# Substitutions in a minibinder against a Methanobrevibacter MogA/MoaB protein

A proline at the start of a helix marks the binding site on the target, a MogA/MoaB family molybdenum cofactor biosynthesis protein from Methanobrevibacter. The binder is a helical miniprotein of 71 residues. All structures and binding effects described here come from computation, and none from experiment.

Target sequence: MESKTTKQHQKESSNDICCGIITLSDSRNIKEDLSGDYIEKEIKSRYNLKSREIIKDEKDELLKSINDMIDKDIDVILTNGGTGLSKRDITVESVEELFEKKIDGFGEIFRHESYLEIGSGALLSRATAGVYKNCCIFSMPGSPNAVKTALNIIIDELPHIVHHAKK

Starting binder: QEFDAAELNQMDADELLPYIREYFGDEEFARFFGDGDDGDLSVDTYFALFDQFWEAVRAHRRAERAARRRQ

Structure prediction before any mutation:
Amino acid sequence: MESKTTKQHQKESSNDICCGIITLSDSRNIKEDLSGDYIEKEIKSRYNLKSREIIKDEKDELLKSINDMIDKDIDVILTNGGTGLSKRDITVESVEELFEKKIDGFGEIFRHESYLEIGSGALLSRATAGVYKNCCIFSMPGSPNAVKTALNIIIDELPHIVHHAKK
Amino acid sequence: QEFDAAELNQMDADELLPYIREYFGDEEFARFFGDGDDGDLSVDTYFALFDQFWEAVRAHRRAERAARRRQ
């Protein structure tokens, strides 16, 4: 159960936040992006989804998509995919170059939850979050369990996080 | 030992589907889609199947850990 202070800030924060979704995959498209569909469903049930894109695992495409969404006054960007250790996995490194402030707690809680489920395999559970130009960016792996875990951590907190990021 | 939770956790939804199908078996799996059609898979149906599958993966891991502690 959340503290009184957290509940009060959530009540004072607007649930009228605008969100964007980016899927990074060389293979997925809108008809075949079940992880992105899950994120969309959860976001639409509570907040305003303004944009959703599926892009290839390319740094230039990711940076363009992020900046286009910021130009649309999107408050939160949720990315999935591209977080592994292969040469094609560029998400974590690319977004962390942008961050003016890192939200270290997201990656830490995400790996803690993963460790409880799969043990030391959580060493591979790369996730990160931060603030860039007043937009909160949360990047997670693209697997079904990863997107469920990430949303369970953040979905109720998004208005509160956005409120603090804009102060 | 035929699957590893850490490896399964790295797979996207399409990569996991054959493992989910194997877990339920063809007859039971078909009950979620009718006559074995694997066309458009709704997000609700997929995640309902995934949730049951993933709980079995976690239960298997718990049983393995318990067995090791007795050795």
């Amino acid at each position: 159960m959340e503290s009184k202070t957290t509940k009060q800030h959530q009540k004072e924060s607007s649930n009228d936040i605008c969100c964007g979704i980016i899927t990074l995959s060389d293979s997925r498209n809108i008809k075949e992006d079940l992880s992105g569909d899950y994120i969309e469903k959860e976001i639409k049930s509570r907040y305003n989804l303004k944009s959703r894109e599926i892009i290839k695992d390319e740094k230039d495409e990711l940076l363009k998509s992020i900046n286009d969404m910021i130009d649309k006054d999107i408050d939160v960007i949720l990315t999935n995919g591209g977080t592994g250790l292969s040469k094609r996995d560029i998400t974590v490194e690319s977004v962390e170059e942008l961050f003016e402030k890192k939200i270290d707690g997201f990656g830490e809680i995400f790996r803690h939850e993963s460790y409880l489920e799969i043990g030391s395999g959580a060493l591979l559970s790369r996730a990160t979050a931060g603030v860039y130009k007043n937009c909160c960016i949360f990047s997670m792996p693209g697997s079904p369990n990863a997107v469920k875990t990430a949303l369970n951590i953040i979905i109720d907190e998004l208005p509160h996080i956005v409120h603090h990021a804009k102060k | 030992q035929e699957f590893d939770a850490a490896e399964l956790n790295q797979m996207d939804a399409d990569e996991l589907l054959p493992y989910i199908r194997e877990y339920f078996g063809d007859e039971e799996f078909a009950r979620f889609f009718g006559d074995g059609d694997d066309g458009d898979l709704s997000v609700d149906t997929y995640f309902a199947l995934f949730d049951q599958f993933w709980e079995a993966v976690r239960a298997h891991r718990r049983a393995e850990r318990a067995a090791r502690r007795r050795q």

Each candidate is built on the current lead and compared with it, beginning with the starting binder.

## The surface from target N145 to Y38

After N9→T and Y46→W, the binder is predicted to hold the target far more loosely than the current lead does. In the lead, binder N9 rests against target I118 and hydrogen-bonds to N145 and, through backbone, to S143. Binder Y46 covers target L34 and the proline, P144. Threonine lacks the amide and tryptophan needs more room, but the candidate has no reliable bound structure, so either could be responsible.

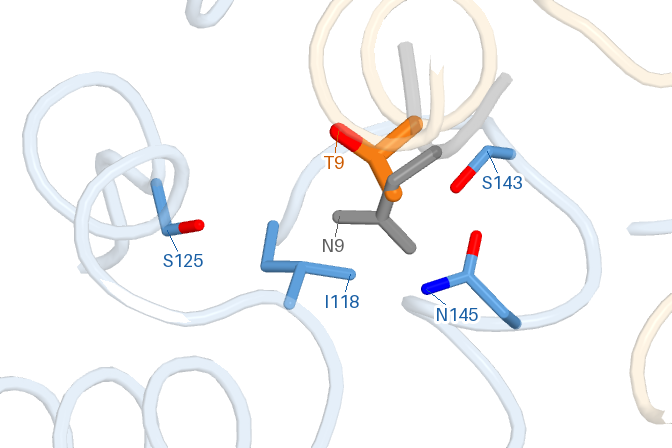
Binder N9→T near target I118, S143 and N145, with the old side chain gray, the new one orange and target residues blue. The close-ups each come from a single predicted structure, whose polar contacts are dashed; the description keeps to bonds found in a majority of the models.

Predicted affinity following Q10→A and V43→I decreases sharply. Binder Q10 only grazes target L124 and S143, and alanine keeps just the latter. Isoleucine at binder position 43 retains the valine's contacts with target D37 and Y38 and also reaches K41. Other contacts are both gained and lost, and these modest shifts do not explain so large a drop.

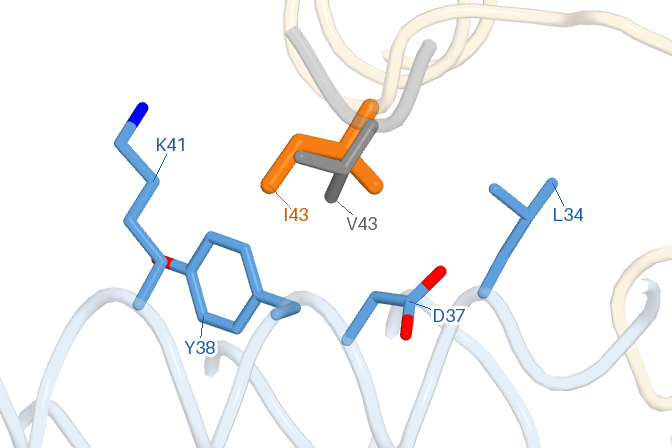
Binder V43→I beside target D37, Y38 and K41.

Relative to the current lead, N9→Y with W54→K makes a much poorer predicted binder. Binder N9 and W54 both hydrogen-bond to target N145, and W54 also lies against it and bonds to E117. Replacing a small amide with a ring, and a ring with a flexible charge, plausibly disrupts this arrangement, though the model finds no dependable placement to show it.

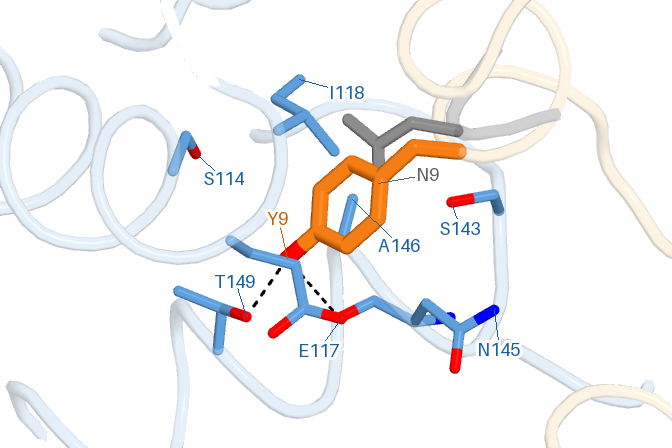
Binder N9→Y near target E117, I118, S143 and N145.

Consider V43→H with F50→L, which greatly worsens predicted binding. Histidine brings a polar ring to where binder V43 meets target D37 and Y38, while leucine removes the aromatic face that binder F50 lays over target P144, N145 and K148. The binding mode becomes uncertain, and the two effects cannot be separated.

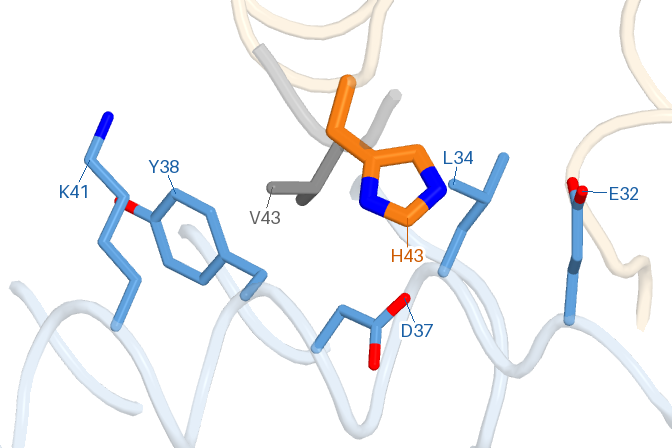
Binder V43→H beside target L34, D37, Y38 and K41.

## The edges near target G121, E117 and E32

After A6→I and D38→P, the binder is expected to hold the target more tightly than the current lead does. Binder A6 hardly reaches target I118 and G121, whereas isoleucine settles onto G121, whose lack of a side chain leaves room for a larger partner. Binder position 38 makes no lasting contact in either form, although proline may stiffen its loop and removes a negative charge. Binder Q10 also gains contact with target L124, and binder R61 trades packing on target E117 for a hydrogen bond to the I118 backbone. Neither substitution is tested alone, and both enter the current lead.

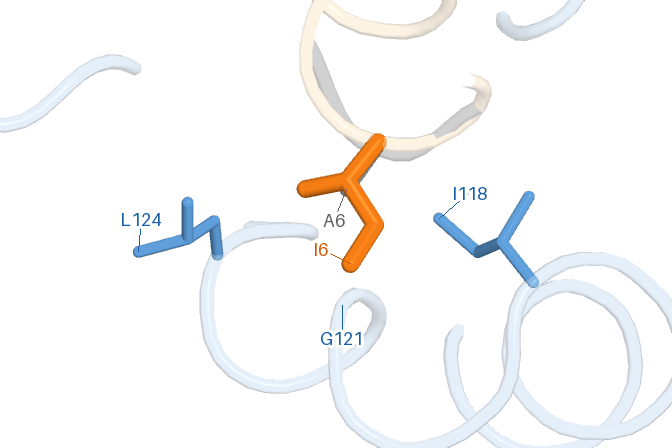
Binder A6→I near target I118, G121 and L124.

Computed affinity following A13→G, Y46→N and R61→H falls steeply, and no convincing complex forms. In the lead, binder A13 and Y46 both touch target L34, Y46 covers P144, and binder R61 hydrogen-bonds to the backbone of target E117 and I118. The candidate gives up nonpolar surface and the arginine's reach, and glycine may also loosen its helix.

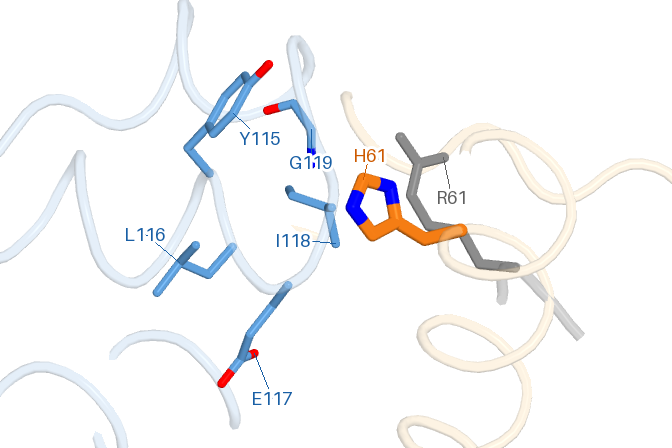
Binder R61→H near target E117 and I118.

Relative to the current lead, M11→F with R58→L gives a roughly equivalent predicted binder. Either side chain at binder position 11 only brushes target S143 and P144. Leucine at binder position 58 still lies against target E117 but cannot form the arginine's salt bridge, and binder W54 loses its hydrogen bond to target N145. The salt bridge appears dispensable, perhaps because water competes for it. The lead is unchanged.

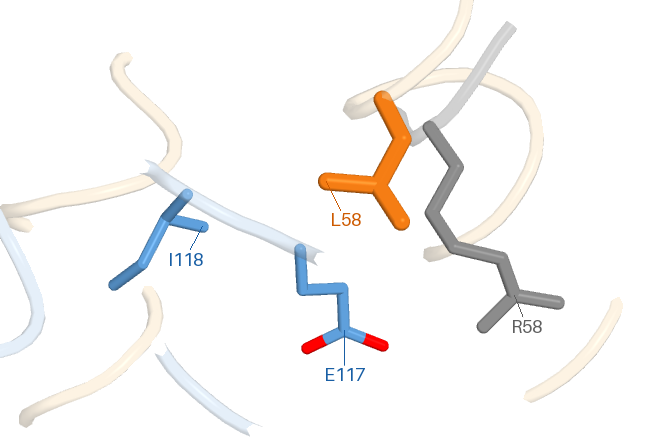
Binder R58→L beside target E117 and I118.

Consider D14→V, S42→D and R58→L, which together improve predicted binding. Binder D14 sits close to target E32, another negative charge, and valine replaces that likely repulsion with packing. Binder position 42 loses a faint contact with target L34, and L58 again rests on target E117. Elsewhere, binder P38, L41 and D44 gain packing on target E32, L34 and K41, respectively. Charge relief is a plausible cause, although no candidate isolates it. All three substitutions are carried forward.

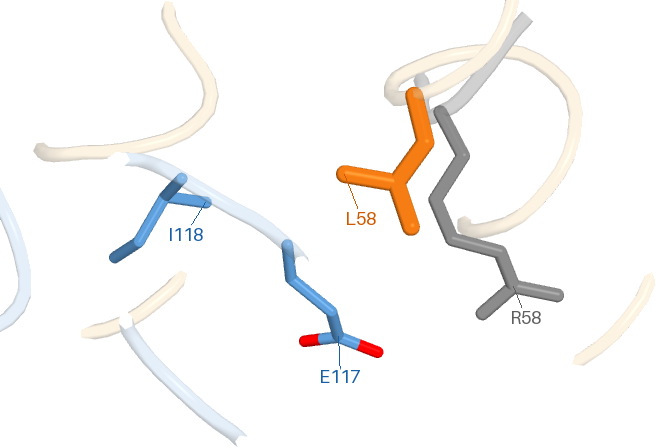
Binder R58→L, shown for this candidate with target E117 and I118.

## The region around target K31 and L34

After G39→A, the binder is modelled to hold the target about as tightly as the current lead does. Binder G39 lies in a loop that skims target K31 and E32, and the added methyl group meets K31. A small contact with a flexible lysine probably contributes little, and the lead keeps its glycine.

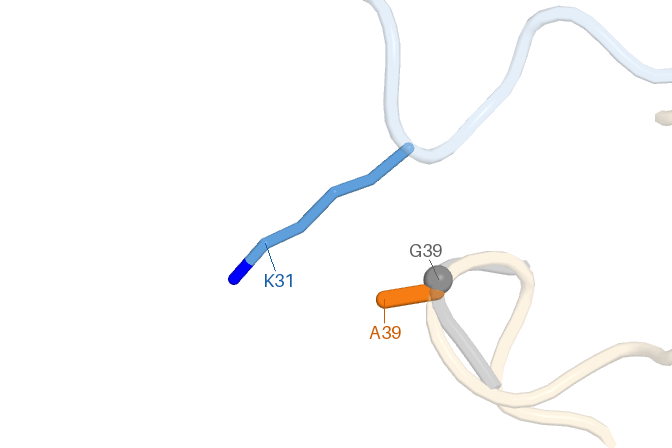
Binder G39→A beside target K31.

Predicted affinity following I6→F, Y46→V and L58→K decreases greatly. The binder shifts on the target, with binder F6 lying on target L124 and S125 instead of G121. Binder V46 loses target P144 and scarcely reaches L34, while binder K58 stays against target E117. Binder P38, L41 and F47 also lose contacts. Added bulk at position 6 and lost bulk at position 46 could both drive the shift.

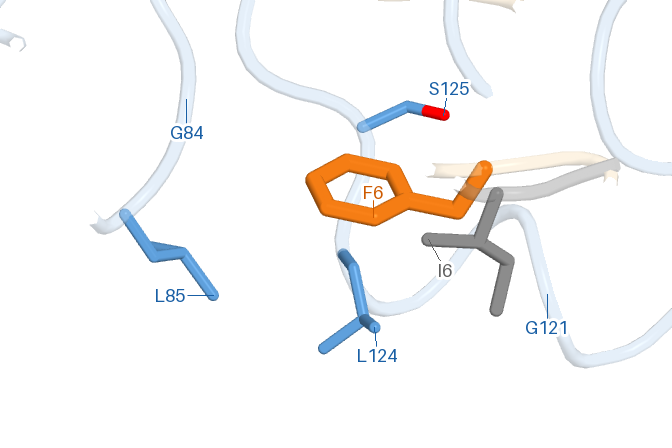
Binder I6→F near target G121, L124 and S125, with the old binder laid onto the new pose.

Relative to the current lead, L41→I makes a better predicted binder. Both isomers touch target L34 from the binder loop, and the new contacts appear elsewhere: binder D12 forms a salt bridge with target R28, and binder V14 lies against that arginine. Isoleucine branches closer to the backbone and may subtly reposition this edge of the binder. The candidate becomes the current lead.

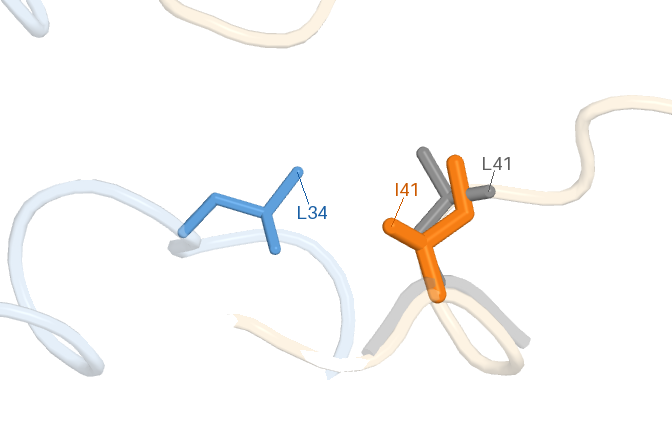
Binder L41→I against target L34.

## The patch around target P144

Consider F47→L, which worsens predicted binding. Binder F47 spans target Y38, P144 and K148, whereas leucine reaches only Y38. Binder W54 gains packing and a hydrogen bond with target E117, apparently without making up the loss. The ring's breadth seems necessary to bridge the two target helices, and F47 stays.

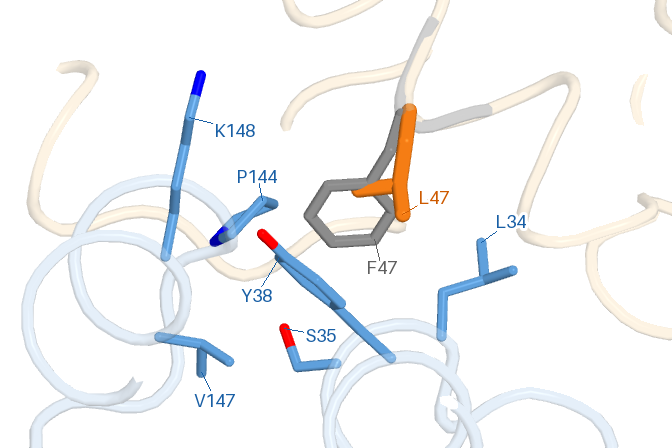
Binder F47→L among target Y38, P144 and K148.

After I6→M, F47→L and F50→L, the binder is predicted to grip the target much more loosely than the current lead does. Binder M6 keeps target G121 and adds L124, but binder L47 again touches only target Y38, and binder L50 keeps target P144 while losing N145. The hydrogen bond from binder N9 to target N145 also disappears. The drop exceeds that for F47→L alone, suggesting a further cost from one or both of the other substitutions.

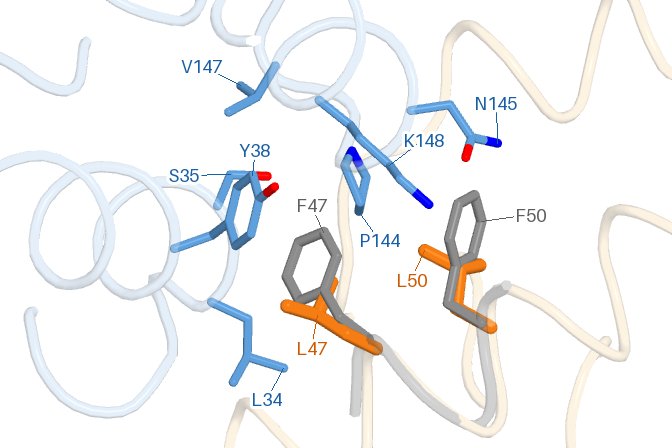
Binder F47→L and F50→L around target Y38, P144, N145 and K148.

Computed affinity following F50→I alone decreases sharply. Binder F50 covers target P144 and N145, while isoleucine makes only glancing contact with P144, and binder N9 no longer rests on target I118. Aromatic rings stack well against proline, so shape probably matters here beyond hydrophobicity. This reading also fits both candidates containing F50→L.

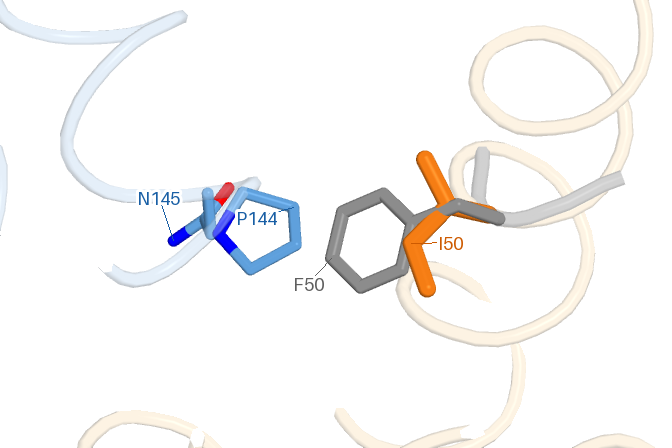
Binder F50→I beside target P144 and N145.

Relative to the current lead, M11→K, V43→A and R61→K make a poorer predicted binder. Binder position 11 remains peripheral, but binder A43 keeps only target D37 and loses Y38. Binder K61 still touches target I118 without the arginine's hydrogen bond to its backbone. The contacts with target R28 vanish, and binder D37 comes near the like charge of target E32, so several small losses may add up.

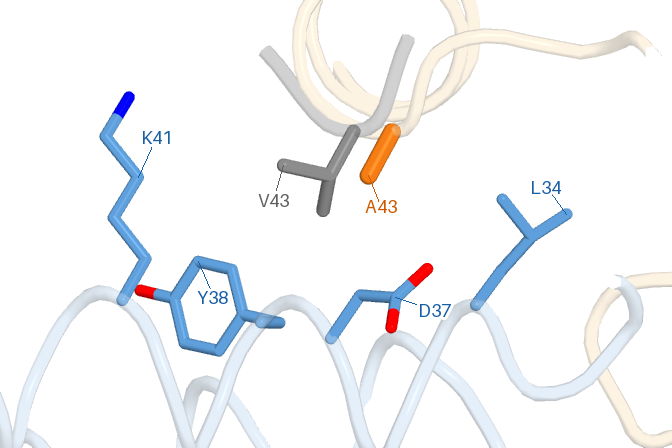
Binder V43→A near target D37, Y38 and K41.

Consider A13→Y, which greatly worsens predicted binding. In the lead, binder A13 fits against both target L34 and P144. Tyrosine keeps only L34, and the neighboring binder residues D12 and V14 lose target R28. The ring is probably too large for this space and displaces the surrounding segment.

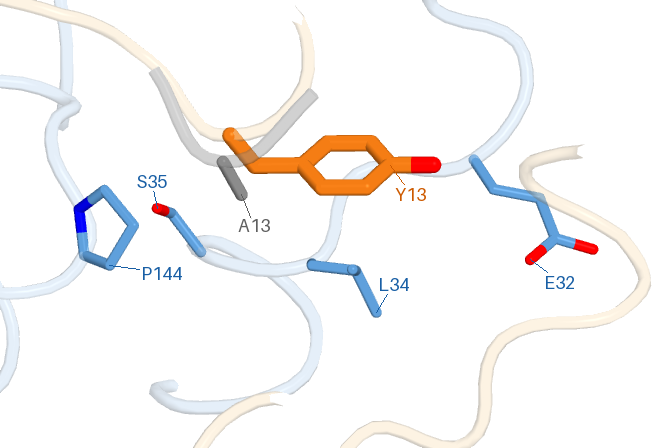
Binder A13→Y near target E32, L34 and P144.

## The final design

The best design overall carries A6→I, D14→V, D38→P, L41→I, S42→D and R58→L. It is predicted to bind far better than the starting binder, and its interface is modelled with confidence.

Final binder: QEFDAIELNQMDAVELLPYIREYFGDEEFARFFGDGDPGDIDVDTYFALFDQFWEAVLAHRRAERAARRRQ

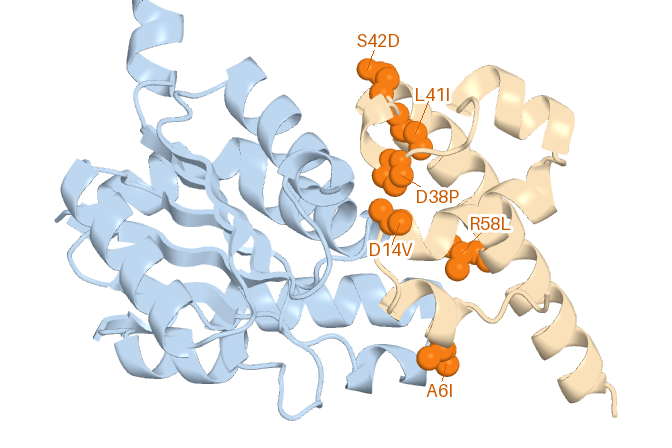
The final complex, with the target pale blue, the binder pale orange and side chains that differ from the start as orange spheres.

## What this target wants

The predictions favor close, largely aromatic coverage of target P144 and its neighbors L34, Y38, N145 and K148. Single substitutions support phenylalanine at binder positions 47 and 50 and a small side chain, alanine, at 13. Combined substitutions suggest, less firmly, keeping binder V43 and Y46, along with N9 and W54 for hydrogen bonds to target N145 and R61 for the target I118 backbone. Binder D44 and D51 form salt bridges with target K41 and K148, though neither is varied.

At the edges, the predictions favor isoleucine at binder position 41 against target L34. As parts of combinations, they also favor isoleucine at 6 over target G121, proline at 38, and uncharged valine at 14 near target R28 and E32. Binder position 58 appears not to need a salt bridge. The changes to avoid are smaller aliphatic replacements for the central rings, a bulky ring at binder position 13 and, probably, negative charge close to target E32.